Scientist: The target is a DNA binding domain-containing protein from Desulfobacterales, possibly just one domain of it: MSKTIQTGNIKDILENIIPISEAPEKISIAEKTLRNWRSQGIYPQLFIKLGGKVFVDLSELAKIVTLQKEEAVEKMKRLGLEY

The starting minibinder is: GPGAREFRETFRRKAEALKEIFSELPFFLGDLAKRALKKQAEKLAEASPENRPYAEIVRRIIDRVSRRYREEGLSSDEYFDLIIDEFAEAIERA

Here is the predicted structure of the unmutated complex.
Amino acid sequence: MSKTIQTGNIKDILENIIPISEAPEKISIAEKTLRNWRSQGIYPQLFIKLGGKVFVDLSELAKIVTLQKEEAVEKMKRLGLEY
Amino acid sequence: GPGAREFRETFRRKAEALKEIFSELPFFLGDLAKRALKKQAEKLAEASPENRPYAEIVRRIIDRVSRRYREEGLSSDEYFDLIIDEFAEAIERA
């Protein structure tokens, strides 16, 4: 199992996951993109398998997205590209 | 016309710079890329009213390719290349 769920964290985990099929609508990331990441093992901490379905852990995604957004914004600022 | 050529070359240069930034990231931040591309077109339209029709063409292309990205999972390079190619063709005809 790529992630161990502790009883004390169940409520927080359940409030922060979505089925991978809902990602395009809810977080604007294509399902194919996420499935490719999973098959490539790029961000194993993002994926939780429950009852034969794959879910995305939004709290882990938020950490990764925030760091990458900050990096992209900094590069845009250095090149004078507003957003 | 000469205004169309200048708009096309300027927007292309900015879009290529954005492509370079986003292709270096571990994954594609499509919403940020969309916002940044639209901002470049908006700034060009603010600088000269002559650019407004071209900026509208670009906005529509960005929206359509962004929808395709969401549905098909385009790579960042494919996303930017589609916009750049379609924009250049559309502006040449205008």
């Amino acid at each position: 199992m790529s992630k161990t769920i502790q009883t004390g964290n169940i409520k927080d985990i359940l409030e922060n996951i979505i089925p991978i099929s809902e990602a395009p609508e809810k977080i604007s990331i294509a399902e194919k993109t996420l499935r490719n990441w999973r098959s490539q093992g790029i961000y194993p901490q993002l994926f939780i398998k429950l009852g034969g379905k794959v879910f995305v852990d939004l709290s882990e995604l938020a950490k990764i997205v925030t760091l990458q957004k900050e990096e992209a914004v900094e590069k845009m600022k250095r090149l004078g590209l507003e957003y | 016309g000469p205004g169309a050529r200048e708009f096309r070359e300027t927007f292309r240069r900015k879009a290529e710079a954005l492509k370079e930034i986003f292709s270096e990231l571990p994954f594609f931040l499509g919403d940020l890329a969309k916002r940044a591309l639209k901002k470049q077109a908006e700034k060009l339209a603010e600088a000269s009213p002559e650019n407004r029709p071209y900026a509208e063409i670009v906005r529509r292309i960005i929206d359509r390719v962004s929808r395709r990205y969401r549905e098909e999972g385009l790579s960042s390079d494919e996303y930017f290349d589609l916009i750049i190619d379609e924009f250049a063709e559309a502006i040449e005809r205008a």

Colleague: Every structure and outcome here is computed, not measured in an assay.

Scientist: What happens with serine in place of Pro26 and methionine in place of Phe27 in the binder's loop?

Colleague: Predicted binding is about the same, so the starting design remains the reference. Met27 keeps the phenylalanine's contacts with the target's Trp37, Tyr43, Ile64, Val65 and Gln68, and adds Leu61. Ser26 trades packing against target Gln68 for hydrogen bonds to it and Tyr43, without net benefit.

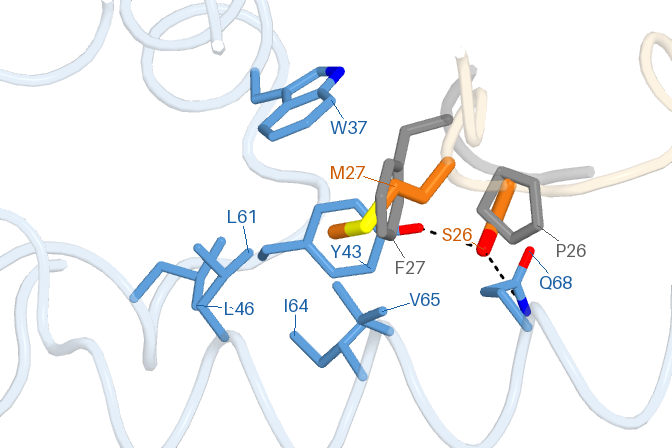
Methionine for Phe27 and serine for Pro26 near target Trp37, Tyr43 and Gln68, with old side chains gray, new ones orange and target residues blue. In every panel, a dashed line is a polar contact in that particular model; the description keeps to bonds found in a majority of the models.

Scientist: How about valine in place of Ala17 in helix 1, with tyrosine in place of Leu32 in helix 2?

Colleague: This mutant is predicted to bind more weakly. Val17 settles against the target's Leu79 and Leu81, but Tyr32 keeps only Lys69 of the leucine's target partners, losing Met76 and Tyr83. The ring may fit poorly, though neither substitution is isolated.

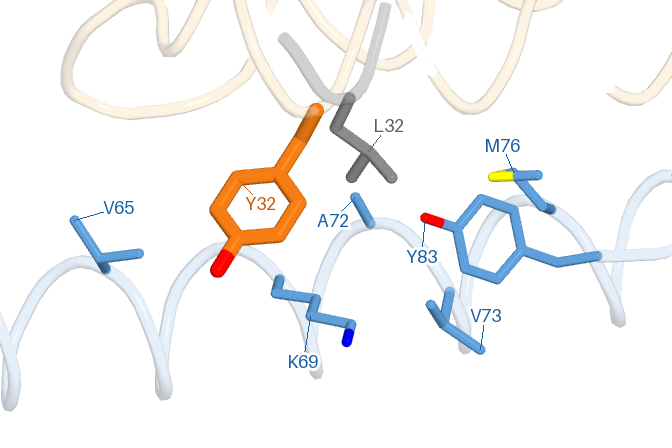
Tyrosine for Leu32, with target Lys69, Met76 and Tyr83.

Scientist: And tyrosine in place of Ala17, plus glutamine in place of Leu25?

Colleague: Little changes in predicted binding. Tyr17 reaches the target's Leu79, which alanine only grazed. In the loop, Gln25 gives up the leucine's contact with target Glu71 and hydrogen-bonds to the backbone of Gln68, apparently an even trade.

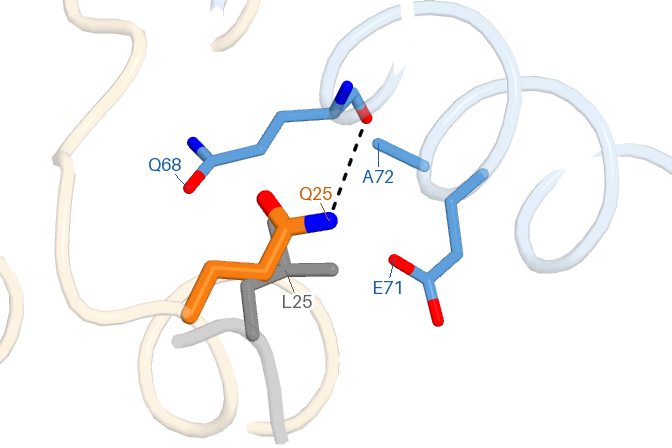
Glutamine for Leu25, with target Gln68, Glu71 and Ala72.

Scientist: Suppose helix 2 has serine in place of Asp31, and helix 3 lysine in place of Arg70?

Colleague: The prediction stays level. Asp31 hydrogen-bonded to the target's Ser28 and Arg70 lay against it. Neither replacement holds a lasting contact, so those interactions seem dispensable in this reference.

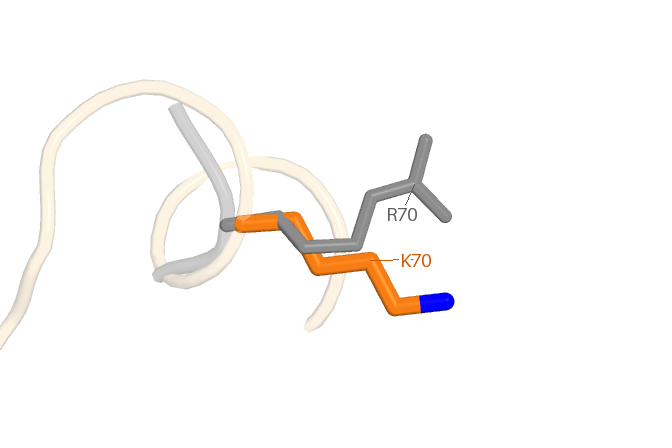
Lysine for Arg70, with the old binder overlaid on the new pose and no target residue close enough to draw.

Scientist: What about glutamate in place of Arg13 and valine in place of Ile83 in the binder?

Colleague: Predicted binding hardly moves. These positions, in helices 1 and 4, make no persistent target contact before or after, which may be why even a charge reversal is tolerated.

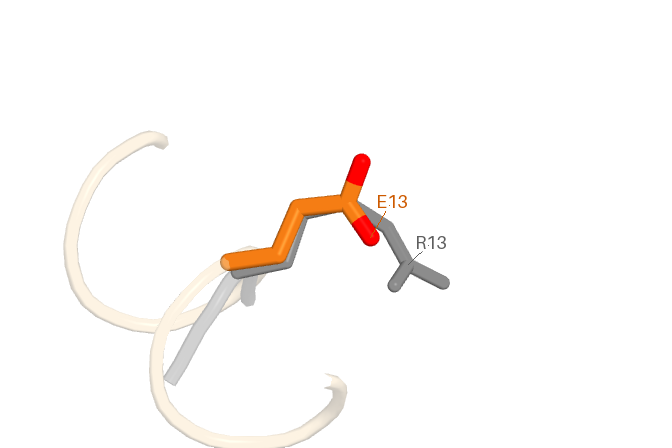
Glutamate for Arg13, with no target residue near enough to show.

Scientist: Valine in place of Ile21, with arginine in place of Lys43?

Colleague: That is expected to bind much like the reference. On helix 1, the shorter Val21 still meets the target's Ala72, Lys75 and Met76 but misses Leu79. On helix 2, Arg43 keeps the positive charge and the salt bridge to target Glu82.

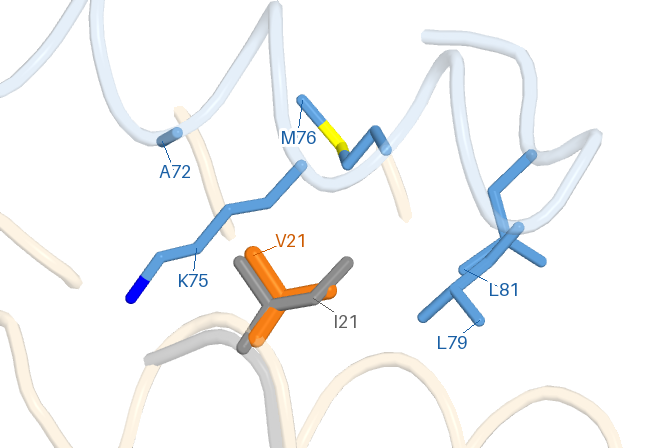
Valine for Ile21, with target Ala72, Lys75, Met76 and Leu79.

Scientist: What do leucine in place of Glu16 and aspartate in place of Glu20 do?

Colleague: They leave predicted binding essentially unchanged. Both sit on helix 1, and neither the old nor the new side chains engage the target steadily.

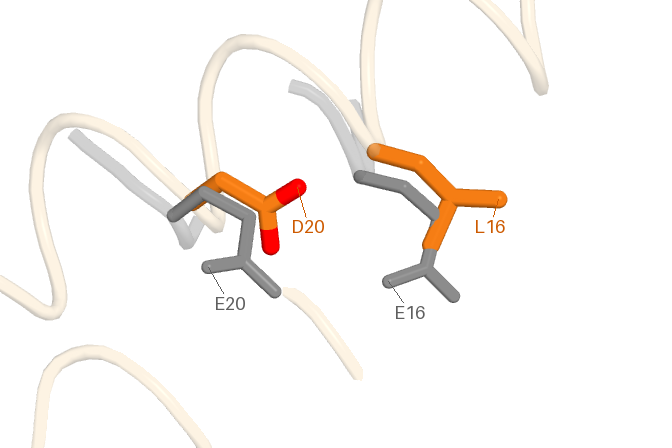
Leucine for Glu16 and aspartate for Glu20, with no target residue within drawing range.

Scientist: And valine in place of Pro26, together with leucine in place of Phe27?

Colleague: The mutant is predicted to bind about equally well. Yet Val26 only brushes the target's Gln68, and Leu27 keeps none of the phenylalanine's contacts. The contacts do not explain why that costs so little.

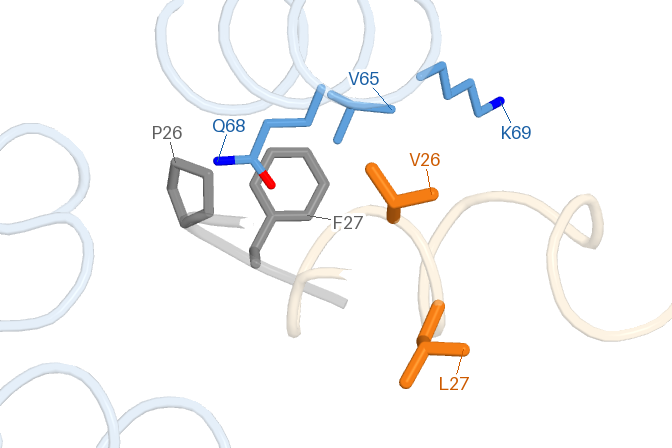
Leucine for Phe27 and valine for Pro26 near target Val65, Gln68 and Lys69, with the old binder overlaid on the new pose.

Scientist: In helix 3, what about tyrosine in place of Arg70 and aspartate in place of Glu72?

Colleague: Predicted binding is similar, and the starting design is still the reference. Tyr70 rests against the target's Ser28 as arginine did, while either acid at binder position 72 scarcely reaches target Lys32.

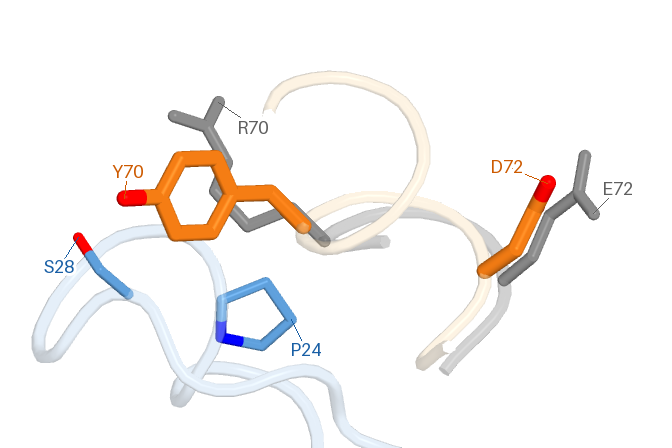
Tyrosine for Arg70 and aspartate for Glu72, with target Pro24 and Ser28.

Scientist: What about tyrosine in place of both Leu18 and Ala36?

Colleague: This mutant is predicted to bind far more tightly and becomes the reference. Tyr18 on helix 1 keeps the leucine's contacts with target Met76 and Leu81, adding a hydrogen bond to the backbone of Glu82. On helix 2, Tyr36 packs against target Met76 and Tyr83, which alanine hardly reached. Its ring plausibly fills empty hydrophobic space, but either substitution could contribute.

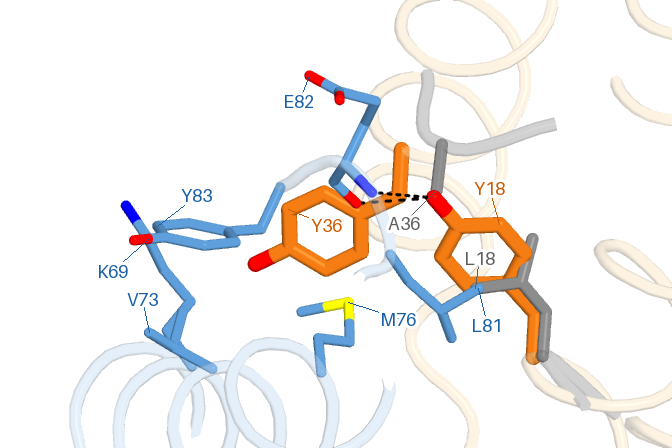
Tyrosines for Leu18 and Ala36, with target Met76, Leu81, Glu82 and Tyr83.

Scientist: From there, tryptophan in place of Tyr18 and methionine in place of Leu29?

Colleague: It is predicted to bind much more weakly, so both tyrosines stay. Tyr18's packing and hydrogen bond cannot be compared with new contacts, because the model finds no reliable placement. The same goes for loop residue Leu29, which lay against target Val65 and Gln68. Tryptophan may be too bulky, but that is conjecture.

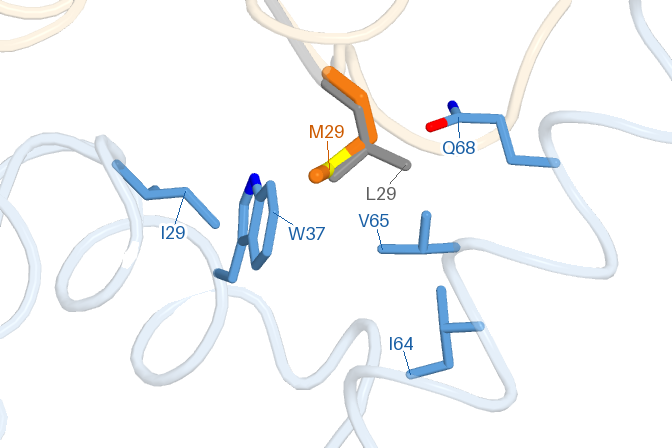
Methionine for Leu29, with target Trp37, Val65 and Gln68.

Scientist: And lysine in place of Tyr36, with isoleucine in place of Arg70?

Colleague: Much weaker binding is predicted. Lys36 still touches the target's Met76 and Tyr83, even hydrogen-bonding to the latter's backbone, but a flexible, charged chain may suit that patch less than a ring. Ile70 contacts target Pro24 and Ser28, yet lacks the backbone hydrogen bond to Ala30 that Arg70 makes in this reference. Either could matter.

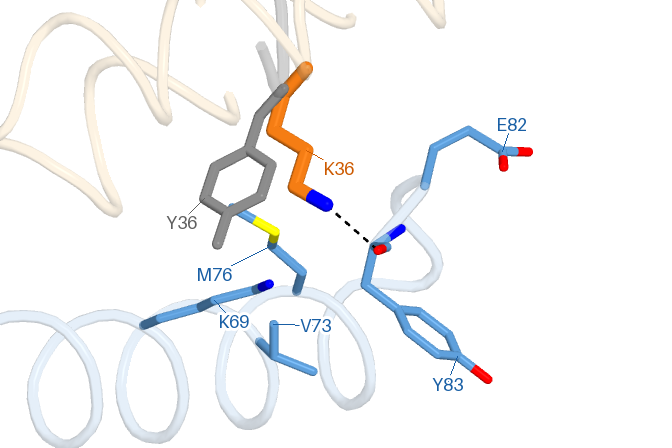
Lysine for Tyr36, with target Met76, Glu82 and Tyr83.

Scientist: How about isoleucine in place of Phe27 and histidine in place of Leu29?

Colleague: The pair is predicted to bind more weakly. Ile27 retains the target's Trp37, Tyr43 and Ile64 but loses Ile42 and Gln68, including a backbone hydrogen bond. The more polar His29 keeps target Val65 and also loses Gln68. The loop may sit less snugly, although lost contacts at position 27 were tolerated earlier.

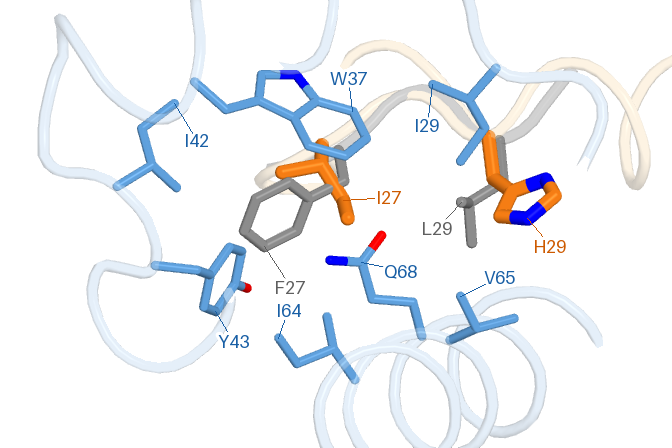
Isoleucine for Phe27 and histidine for Leu29, with target Trp37, Ile42, Tyr43, Val65 and Gln68.

Scientist: What about leucine in place of Tyr18 and tyrosine in place of Phe27?

Colleague: Predicted to bind more tightly, this becomes the reference. Tyr27 stays among the target's Trp37, Ile42, Tyr43 and Ile64, reaches Gln40 and hydrogen-bonds to the backbone of Tyr43, a plausible use for its hydroxyl. The restored Leu18 still contacts target Met76 and Leu81 without the hydrogen bond to Glu82. That bond seems unnecessary, which hints that Tyr36 mattered in the earlier gain.

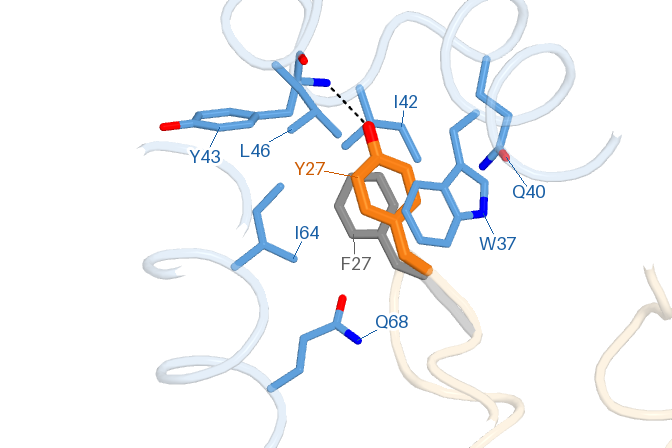
Tyrosine for Phe27, with target Trp37, Gln40, Ile42, Tyr43 and Ile64.

Scientist: Then phenylalanine in place of Leu25 and methionine in place of Arg70?

Colleague: That mutant is predicted to bind far more weakly. Phe25 adds target Ala72 to the leucine's Gln68 and Glu71, but the binder's Pro26 loses its packing and Tyr27 its hydrogen bond to target Tyr43, suggesting a displaced loop. Met70 keeps target Pro24 and Ser28 but drops the backbone bond to Ala30.

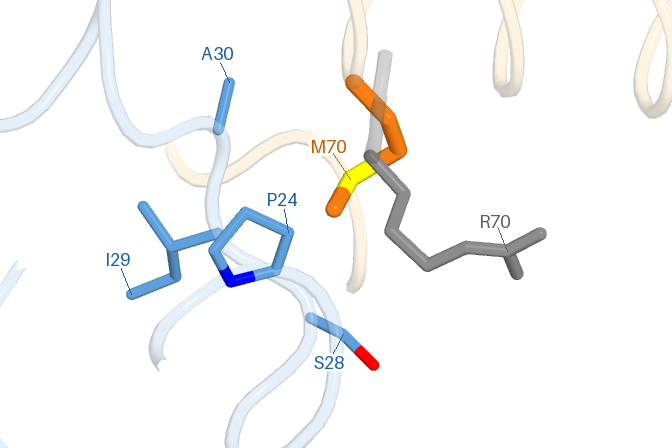
Methionine for Arg70, with target Pro24, Ser28 and Ala30.

Scientist: And tyrosine in place of Ile21, with alanine in place of Leu29?

Colleague: Far weaker binding is predicted, with no trustworthy arrangement of the complex. Ile21 lay against the target's Ala72, Lys75, Met76 and Leu79, and Leu29 against Trp37, Val65 and Gln68. Tyrosine might crowd one site and alanine underfill the other.

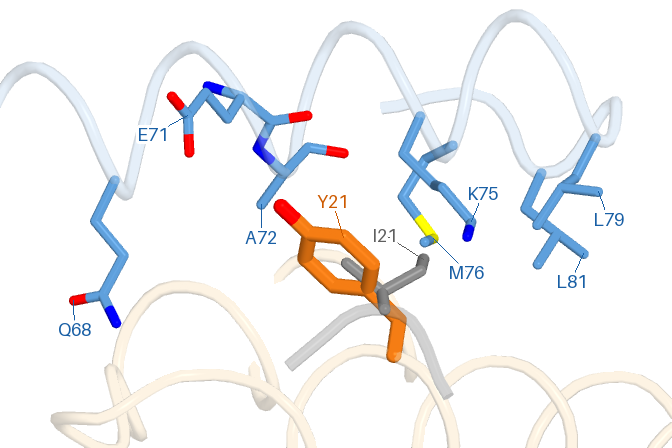
Tyrosine for Ile21, with target Ala72, Lys75, Met76 and Leu79.

Scientist: Which design is best overall?

Colleague: The one with tyrosine in place of both Phe27 and Ala36, predicted to bind far more tightly than the start, with a confidently modelled interface: GPGAREFRETFRRKAEALKEIFSELPYFLGDLAKRYLKKQAEKLAEASPENRPYAEIVRRIIDRVSRRYREEGLSSDEYFDLIIDEFAEAIERA

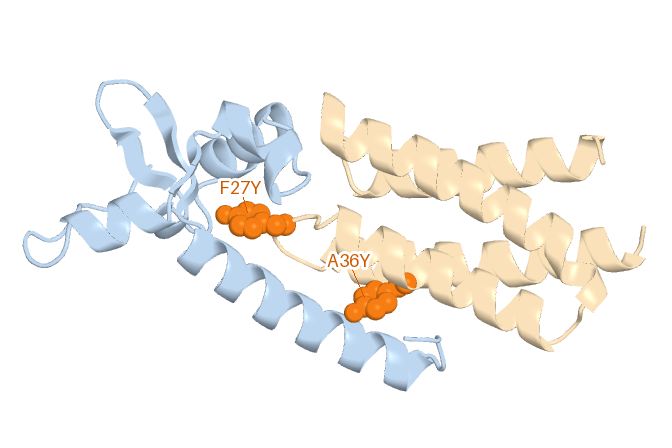
The final complex, with the target pale blue, the binder pale orange and side chains differing from the start as orange spheres.

Scientist: So what does this target want from a binder?

Colleague: The predictions favor covering two largely hydrophobic patches. Around the target's Met76, Leu81 and Tyr83, they favor tyrosine at binder position 36, leucine at 18 and 32, and a compact branched side chain at 21. Around target Trp37, Tyr43, Ile64 and Val65, they favor tyrosine at binder position 27, able both to pack and to hydrogen-bond, with leucine at 29. At the edges, the binder's Glu24 pairs with target Lys75, and its Arg70 lies by target Ser28 and Ala30.

Every replacement of the binder's Leu29 comes with weaker predicted binding. So do tryptophan at 18, tyrosine at 21 or 32, phenylalanine at 25, isoleucine at 27, lysine at 36, and isoleucine or methionine at 70. Each appears only in a pair, so the predictions favor avoiding them without showing which substitution is responsible.